# Mutating a nanobody against a molybdopterin converting factor subunit

The starting design was a nanobody modelled against molybdenum cofactor biosynthesis protein D, the small subunit of molybdopterin converting factor, from Synechococcales.

Target sequence: MLRVLLFASLRERAGWEERTLPLPSESPTARQVWEGLHLGPLLGISIAVNQQLVDADQRLKAGDELAFLPPFTGG

Starting nanobody: EVQLVESGGGLVQPGRSLTLSCAASGFTISDTLVGWYRQAPGKQRELVAAIDDSRTFYADSVKGRFTISRDNAKNSIYLQMNSLRPEDTALYYCAAKDHDSPGKSYWGQGTQVTVSS

This is the structural model for those sequences.
């Protein structure tokens, strides 16, 4: 199970801020989890695993906390 | 009028510390997503620290050395930078989302940090 957290405007987009989800595969990437949420493109999204910022190819395991942070728009 | 104003940058020797401040005016920063980015010459801007609610996030390169914090009463965020290294040399920007306008976010003009002997 993954603990998935959405922050700021992503909460409004999804209608939720935290869910515990089954792993979609044995060792999924953060990108693959994001794609399964159907929240739009990953461009500009910051990703953290267990409070450490990582790239989208970071592999996940059971018990991980996965956070998505929206991009900061300019001006 | 909306502003983010960074301060606290400067020239320091390796191993020393600096505290960066980012004061917001014209909007409310409390309990929103805020972060510090940095950009060295010729490099991409990178997120080094972020805070939302009580949760903090750090880039691997600064974890254990930098601490982000927020003072909602002063409408400000801070970045405590310890054990500074020459590779921390960059222009540091704060970014914040307006509490009262959820689709908007703001950037400061930046404060220079230079770590050199």
């Amino acid at each position: 199970m993954l603990r998935v957290l959405l922050f700021a405007s992503l909460r409004e987009r999804a209608g939720w801020e935290e869910r515990t989800l089954p792993l979609p595969s044995e060792s999924p990437t953060a990108r693959q989890v994001w794609e399964g949420l159907h929240l739009g493109p990953l461009l500009g999204i910051s990703i953290a695993v267990n409070q450490q910022l990582v790239d989208a190819d970071q592999r996940l395991k059971a018990g991980d906390e996965l956070a998505f942070l929206p991009p900061f728009t300019g001006g | 009028e909306v502003q983010l104003v960074e301060s606290g940058g400067g020239l320091v020797q390796p191993g020393r510390s600096l505290t960066l401040s980012c004061a917001a005016s014209g909007f409310t920063i409390s309990d929103t997503l805020v972060g510090w980015y940095r950009q060295a010459p010729g490099k991409q801007r990178e997120l080094v620290a972020a805070i939302d609610d009580s949760r903090t996030f750090y880039a691997d390169s600064v974890k254990g050395r930098f601490t982000i914090s927020r003072d909602n009463a002063k409408n400000s965020i801070y970045l405590q930078m310890n054990s500074l290294r020459p590779e921390d040399t960059a222009l540091y920007y704060c970014a914040a989302k307006d509490h009262d306008s959820p689709g908007k976010s703001y950037w400061g003009q930046g404060t220079q940090v230079t770590v050199s002997s």

Numbering runs sequentially along each chain, without an antibody scheme. The nanobody's Leu33, Tyr37, Ala95, Lys97, Ser105 and Trp107 surrounded Phe72 in the target's tail. In CDR2, Phe57 lay across a largely hydrophobic target patch that included Phe7, Leu53 and Leu69.

Nothing was measured in a lab: all structures and outcomes were computer predictions. Each mutant was built from and compared with the reference, the best design up to that point.

## Aspartate 52 to glutamate, serine 105 to arginine

This pair left the prediction about level. The longer Glu52 reached target Arg11 and the Ala8 backbone, but Arg105 lost serine's contact with target Phe72, and neither it nor Trp107 hydrogen-bonded to the Thr73 backbone. Gains and losses may have cancelled.

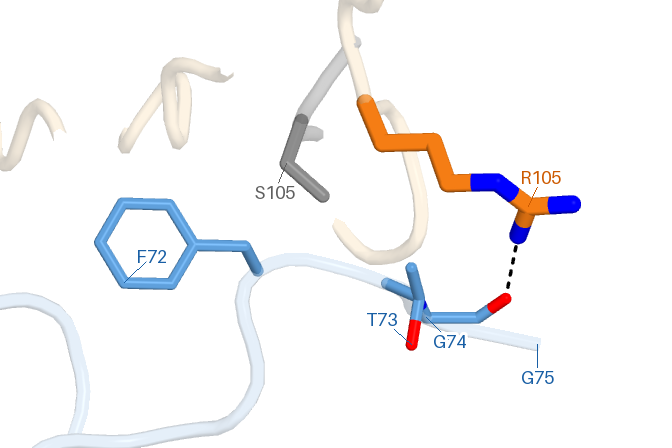
Serine 105 (gray) to arginine (orange), with target Phe72 through Gly75 in blue. The close-ups each come from a single predicted structure, whose polar contacts are dashed; only those that persist from model to model count as bonds in the text.

## Phenylalanine 57 to leucine, tyrosine 58 to arginine

The double mutant was a poorer predicted binder. Phe57 had covered the hydrophobic patch, while Tyr58 had paired its backbone with target Gln51 and Leu53. The mutant could not be placed reliably, leaving the responsible mutation unclear.

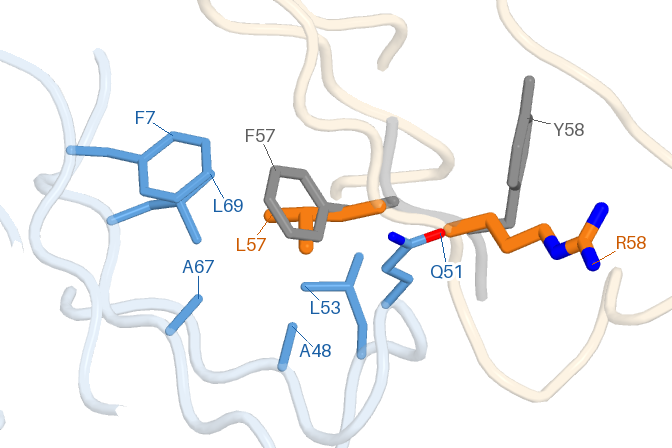
Phenylalanine 57 to leucine and tyrosine 58 to arginine, near target Phe7, Gln51 and Leu53.

## Alanine 59 to tryptophan, serine 105 to phenylalanine

With these two aromatics, the design came out far behind in the prediction. Ala59 had only grazed target Leu53, and Ser105 had hydrogen-bonded to the target's tail. No dependable complex emerged; added bulk or the lost hydroxyl could be responsible.

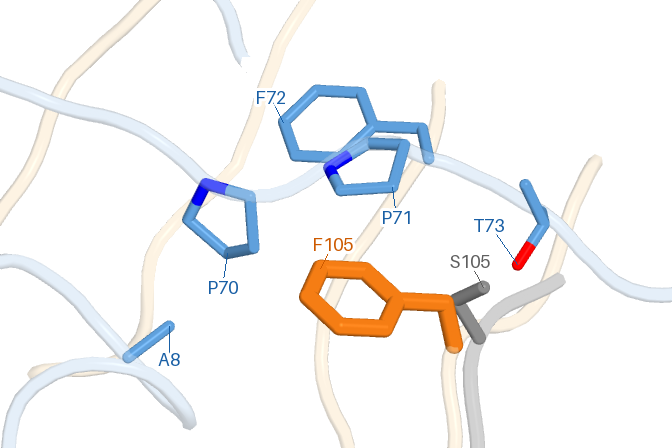
Serine 105 to phenylalanine, beside target Pro70 through Thr73.

## Tyrosine 58 to serine

Serine here made little predicted difference. The backbone hydrogen bonds to target Gln51 and Leu53 survived, suggesting that they did not need the ring. Binder Asp52 gained a salt bridge to target Arg11, but the starting design remained the reference.

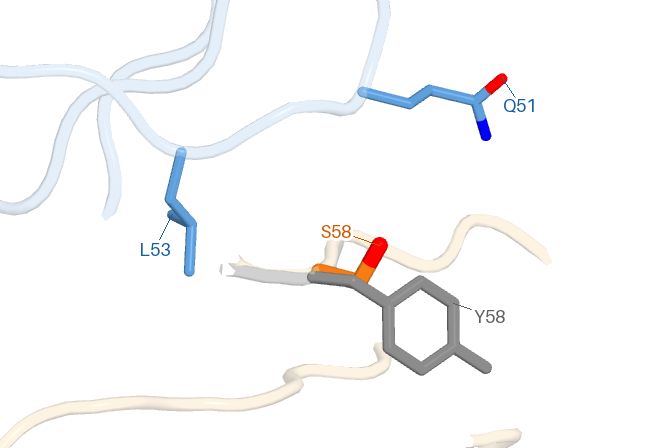
Tyrosine 58 to serine, alongside target Gln51 and Leu53.

## Alanine 50 to glutamine, alanine 95 to threonine

Replacing both alanines made the modelled interface deteriorate. Ala50 had just brushed target Leu69; Gln50 reached Phe72, which position 95 still touched. Polar groups may be poor neighbours for that hydrophobic ring, although neither mutation was tested alone.

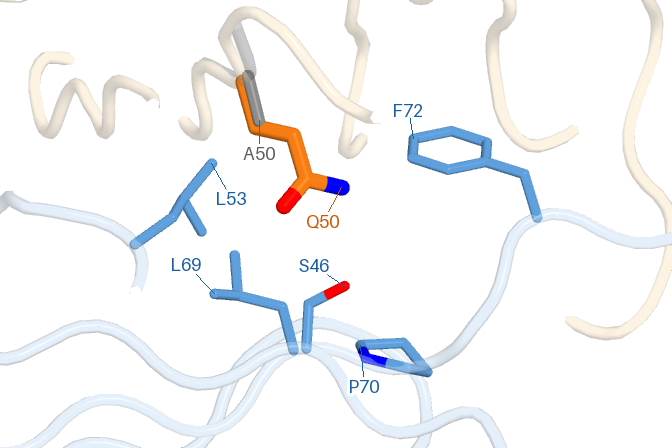
Alanine 50 to glutamine, near target Leu69 and Phe72.

## Alanine 50 to methionine, lysine 97 to arginine

This mutant was a better predicted binder and became the reference. Met50 laid a flexible, nonpolar chain against target Leu69 and Phe72. In CDR3, Arg97 gave up lysine's contact with target Ala8, kept Pro70 and Phe72, and added hydrogen bonds to Ser9 and the Pro71 backbone. Binder Asp52 also formed a salt bridge with target Arg11. Either mutation, or both, could explain the gain.

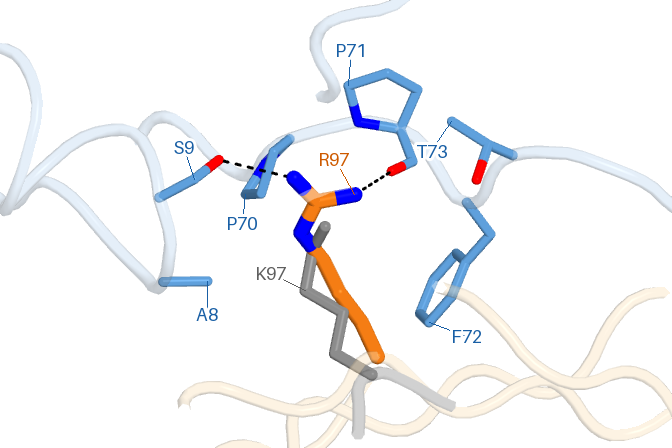
Lysine 97 to arginine, among target Ser9, Pro70, Pro71 and Phe72.

## Methionine 50 to histidine, arginine 97 to valine

These mutations put the design far behind in the prediction, with no trustworthy placement. Valine cannot make arginine's side-chain hydrogen bonds, and histidine is more rigid and polar than methionine, so both sets of contacts may have suffered.

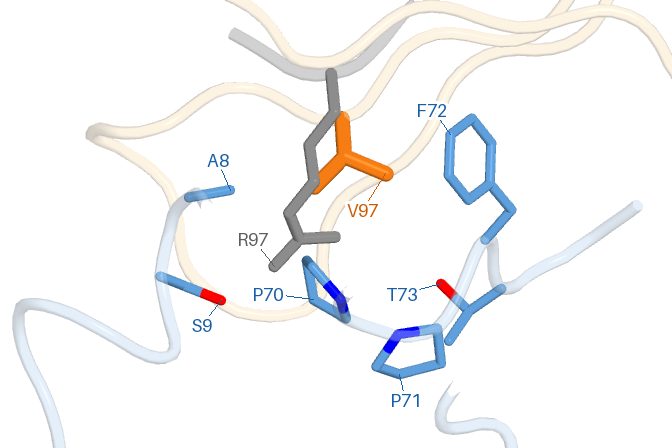
Arginine 97 to valine, with target Ser9, Pro71 and Phe72.

## Serine 105 to isoleucine

The modelled interface deteriorated with isoleucine. It still touched target Phe72, but serine's hydrogen bonds to Thr73 disappeared, as did those from binder Gly103 and Trp107. A small hydroxyl side chain seemed to help hold the target's tail.

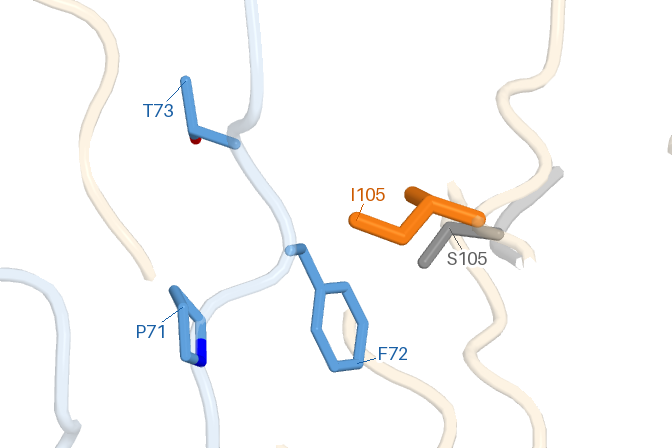
Serine 105 to isoleucine, next to target Phe72 and Thr73.

## Tyrosine 58 to phenylalanine, alanine 95 to tyrosine

The result was a far poorer predicted binder whose position on the target was uncertain. Since position 58 had tolerated serine, the likelier cause was Tyr95, a large ring replacing a methyl group that already touched target Phe72.

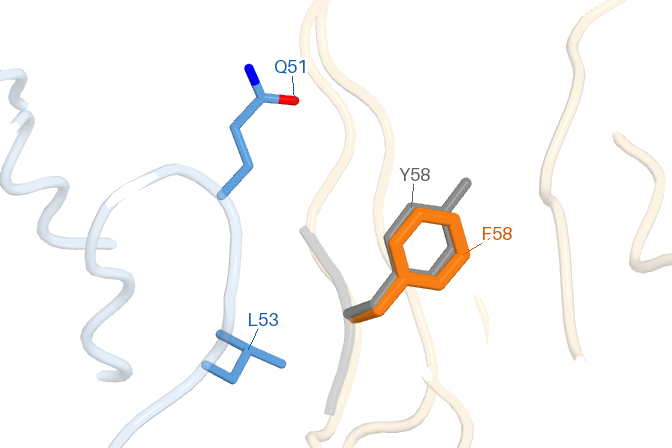
Tyrosine 58 to phenylalanine, beside target Gln51 and Leu53.

## Arginine 97 to tyrosine, serine 105 to threonine

This combination roughly tied with the reference in the prediction and was not kept. Tyr97 lost the bond to target Ser9 but touched Ala8 and retained Pro70, Phe72 and the Pro71 backbone bond. Thr105 preserved hydrogen bonding to Thr73, consistent with a hydroxyl being useful there.

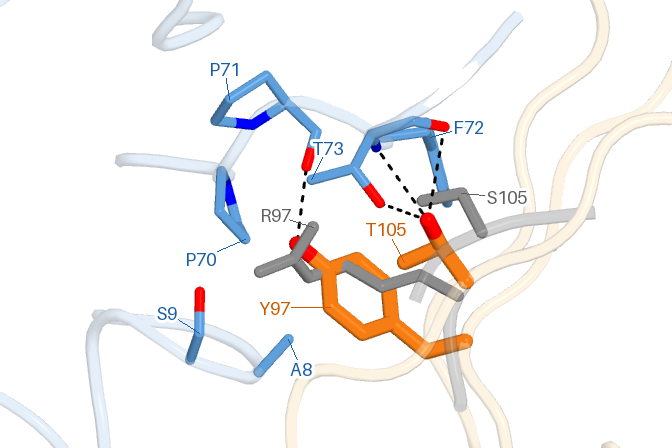
Arginine 97 to tyrosine and serine 105 to threonine, around target Pro70 through Thr73.

## Phenylalanine 57 to valine

Predicted binding held about steady with valine, and the reference stayed. Val57 lost target Ala67 but still met Phe7, Ala48, Gln51, Leu53 and Leu69. An aromatic ring was apparently not essential for covering this patch.

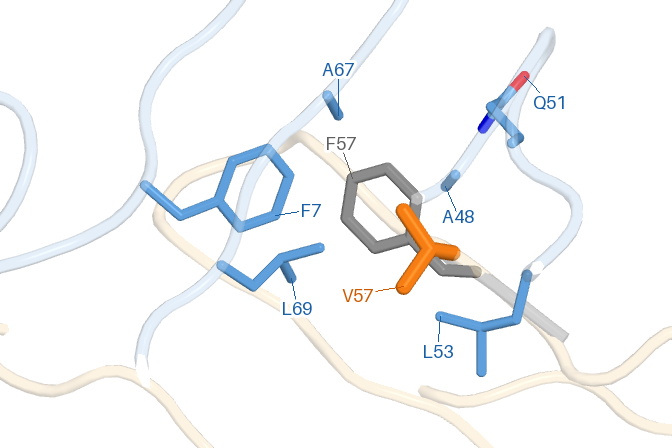
Phenylalanine 57 to valine, with target Phe7, Leu53, Ala67 and Leu69.

## Phenylalanine 57 to histidine

Histidine gave a much poorer predicted binder. There was no reliable complex to inspect, but the contrast with valine suggested that this hydrophobic patch tolerated a smaller side chain more readily than a polar one.

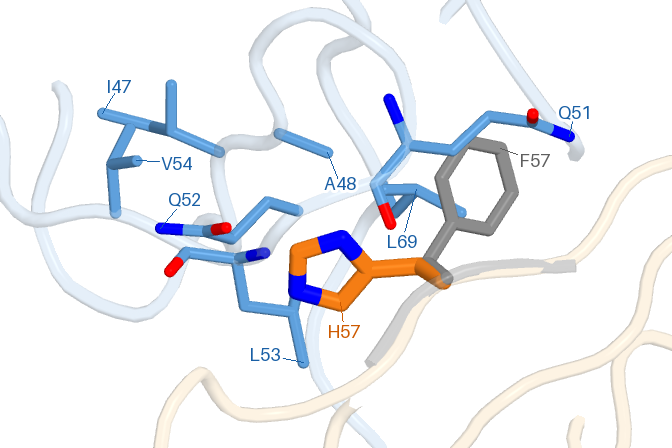
Phenylalanine 57 to histidine, laid onto the reference's pose near target Ala48, Leu53 and Leu69.

## Valine 34 to asparagine

This CDR1 mutant came out ahead in the prediction and became the reference. Both side chains were marginal to target Phe72, so direct contact did not explain the gain. Elsewhere, binder Leu33 reached target Ala8, Met50 reached Ser46, and the salt bridge to target Arg11 passed from Asp52 to Asp53. The effect may have come through repositioned loops.

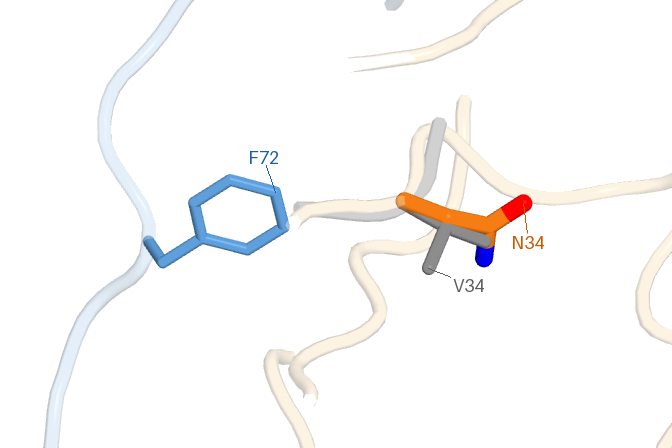
Valine 34 to asparagine, with target Phe72.

## Arginine 97 to isoleucine

With isoleucine, the modelled interface deteriorated sharply. Ile97 still lay against target Pro70 and Phe72 but lost the hydrogen bonds to Ser9 and the Pro71 backbone. Tyrosine had kept the latter, suggesting that this position benefited from a long side chain able to donate a hydrogen bond.

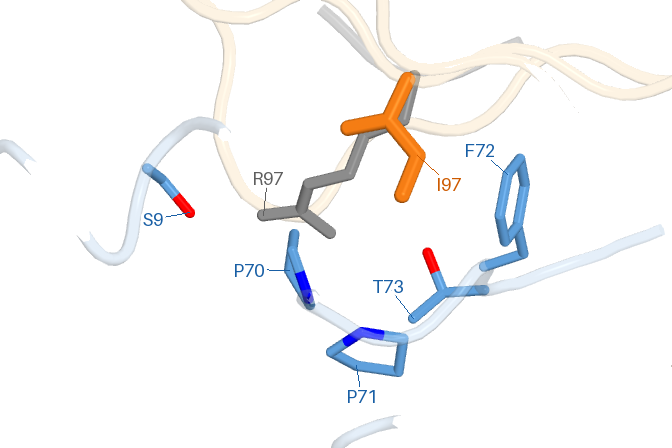
Arginine 97 to isoleucine, near target Ser9, Pro71 and Phe72.

## Glycine 35 to phenylalanine

Phenylalanine left the mutant far behind in the prediction. Where glycine had hardly met target Phe72, the new ring made contact, but binder Leu33 and Met50 lost theirs, and Arg97 lost its bond to target Ser9. Glycine probably left room that Phe72 needed.

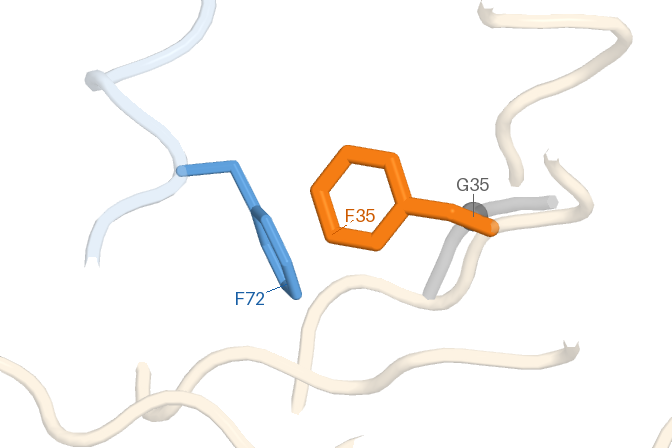
Glycine 35 to phenylalanine, beside target Phe72.

## Glycine 35 to aspartate, alanine 59 to glutamate

The two acids produced a far poorer predicted binder that could not be positioned with confidence. The original residues had sat at the fringes of target Phe72 and Leu53, respectively. A charge beside either hydrophobic side chain could be costly.

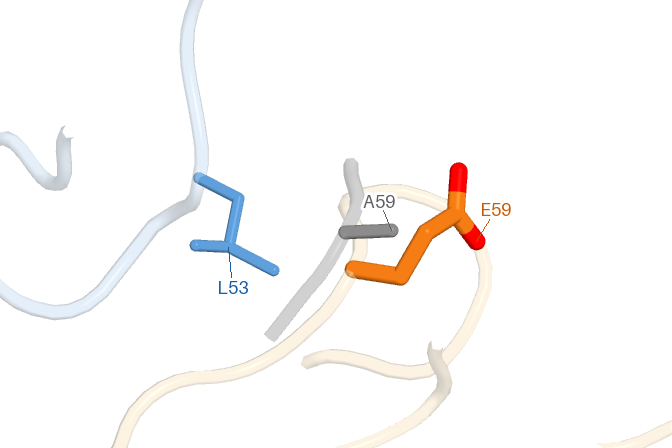
Alanine 59 to glutamate, next to target Leu53.

## Arginine 55 to tyrosine, tyrosine 58 to glycine

The modelled interface improved, and both mutations were carried forward. Tyr55 kept arginine's contacts with target Leu5 and Phe7, giving up a salt bridge to Glu65 but also removing a positive charge near target Arg3. Gly58 maintained the backbone pairing. Relief of charge repulsion was a plausible cause, though the two mutations were not separated.

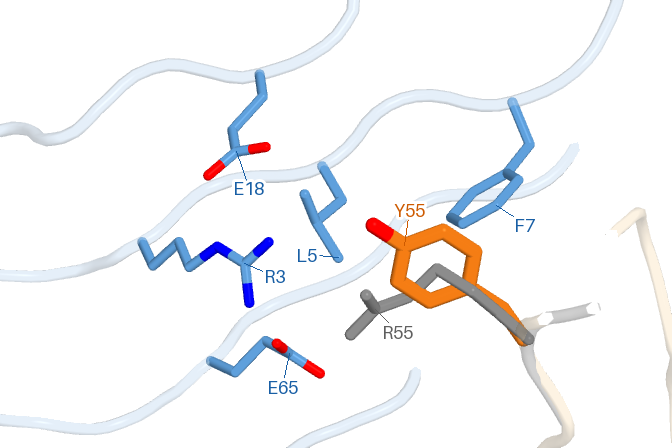
Arginine 55 to tyrosine, among target Arg3, Leu5, Phe7 and Glu65.

## Leucine 33 to tyrosine, histidine 99 to tyrosine

This double mutant came out far behind in the prediction. Tyr33 gained a hydrogen bond to the target's Pro71 backbone but lost leucine's contact with Leu69. Tyr99 lost histidine's backbone pairing with target Ser9, and binder Arg97 let go of Ser9 and Pro70. The larger rings may have displaced CDR3.

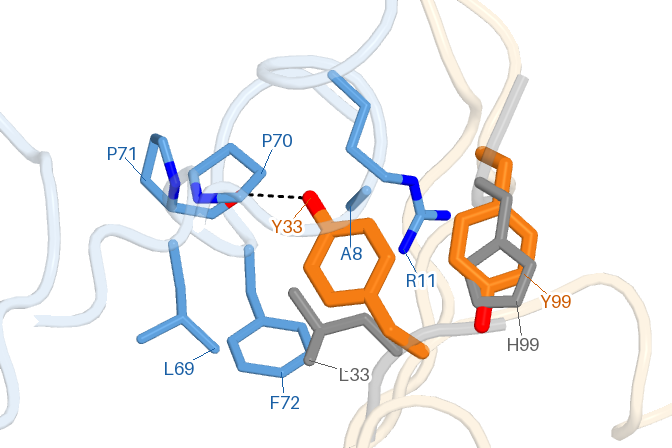
Leucine 33 to tyrosine and histidine 99 to tyrosine, near target Ala8, Leu69 and Pro71.

## The best design and what the target wants

The best design carried Asn34, Met50, Tyr55, Gly58 and Arg97. It was a far better predicted binder than the start, with a confidently modelled interface.

Final sequence: EVQLVESGGGLVQPGRSLTLSCAASGFTISDTLNGWYRQAPGKQRELVAMIDDSYTFGADSVKGRFTISRDNAKNSIYLQMNSLRPEDTALYYCAARDHDSPGKSYWGQGTQVTVSS

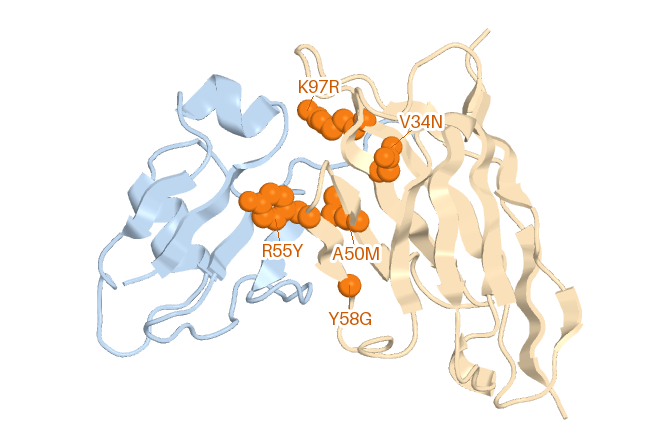
The final complex, with the target pale blue, the binder pale orange and side chains that differ from the start as orange spheres.

The predictions favored a largely nonpolar pocket for target Phe72, lined by binder Leu33, Tyr37, Met50 and Trp107, with small residues at 35 and 95. At its rim, they favored a long hydrogen-bond donor such as arginine at 97 and a small hydroxyl side chain at 105 for target Thr73. Asparagine at 34 helped, apparently indirectly.

On the patch around target Phe7, Leu53 and Leu69, phenylalanine or valine served at binder position 57. Position 58 worked through its backbone, and glycine there did well together with an uncharged tyrosine at 55.

The predictions argued against bulk at 35, histidine at 57 and isoleucine at 97 or 105. Less certainly, because the evidence came from paired mutations, they also disfavored large rings at 33 or 95 and polar or charged groups inside the Phe72 pocket.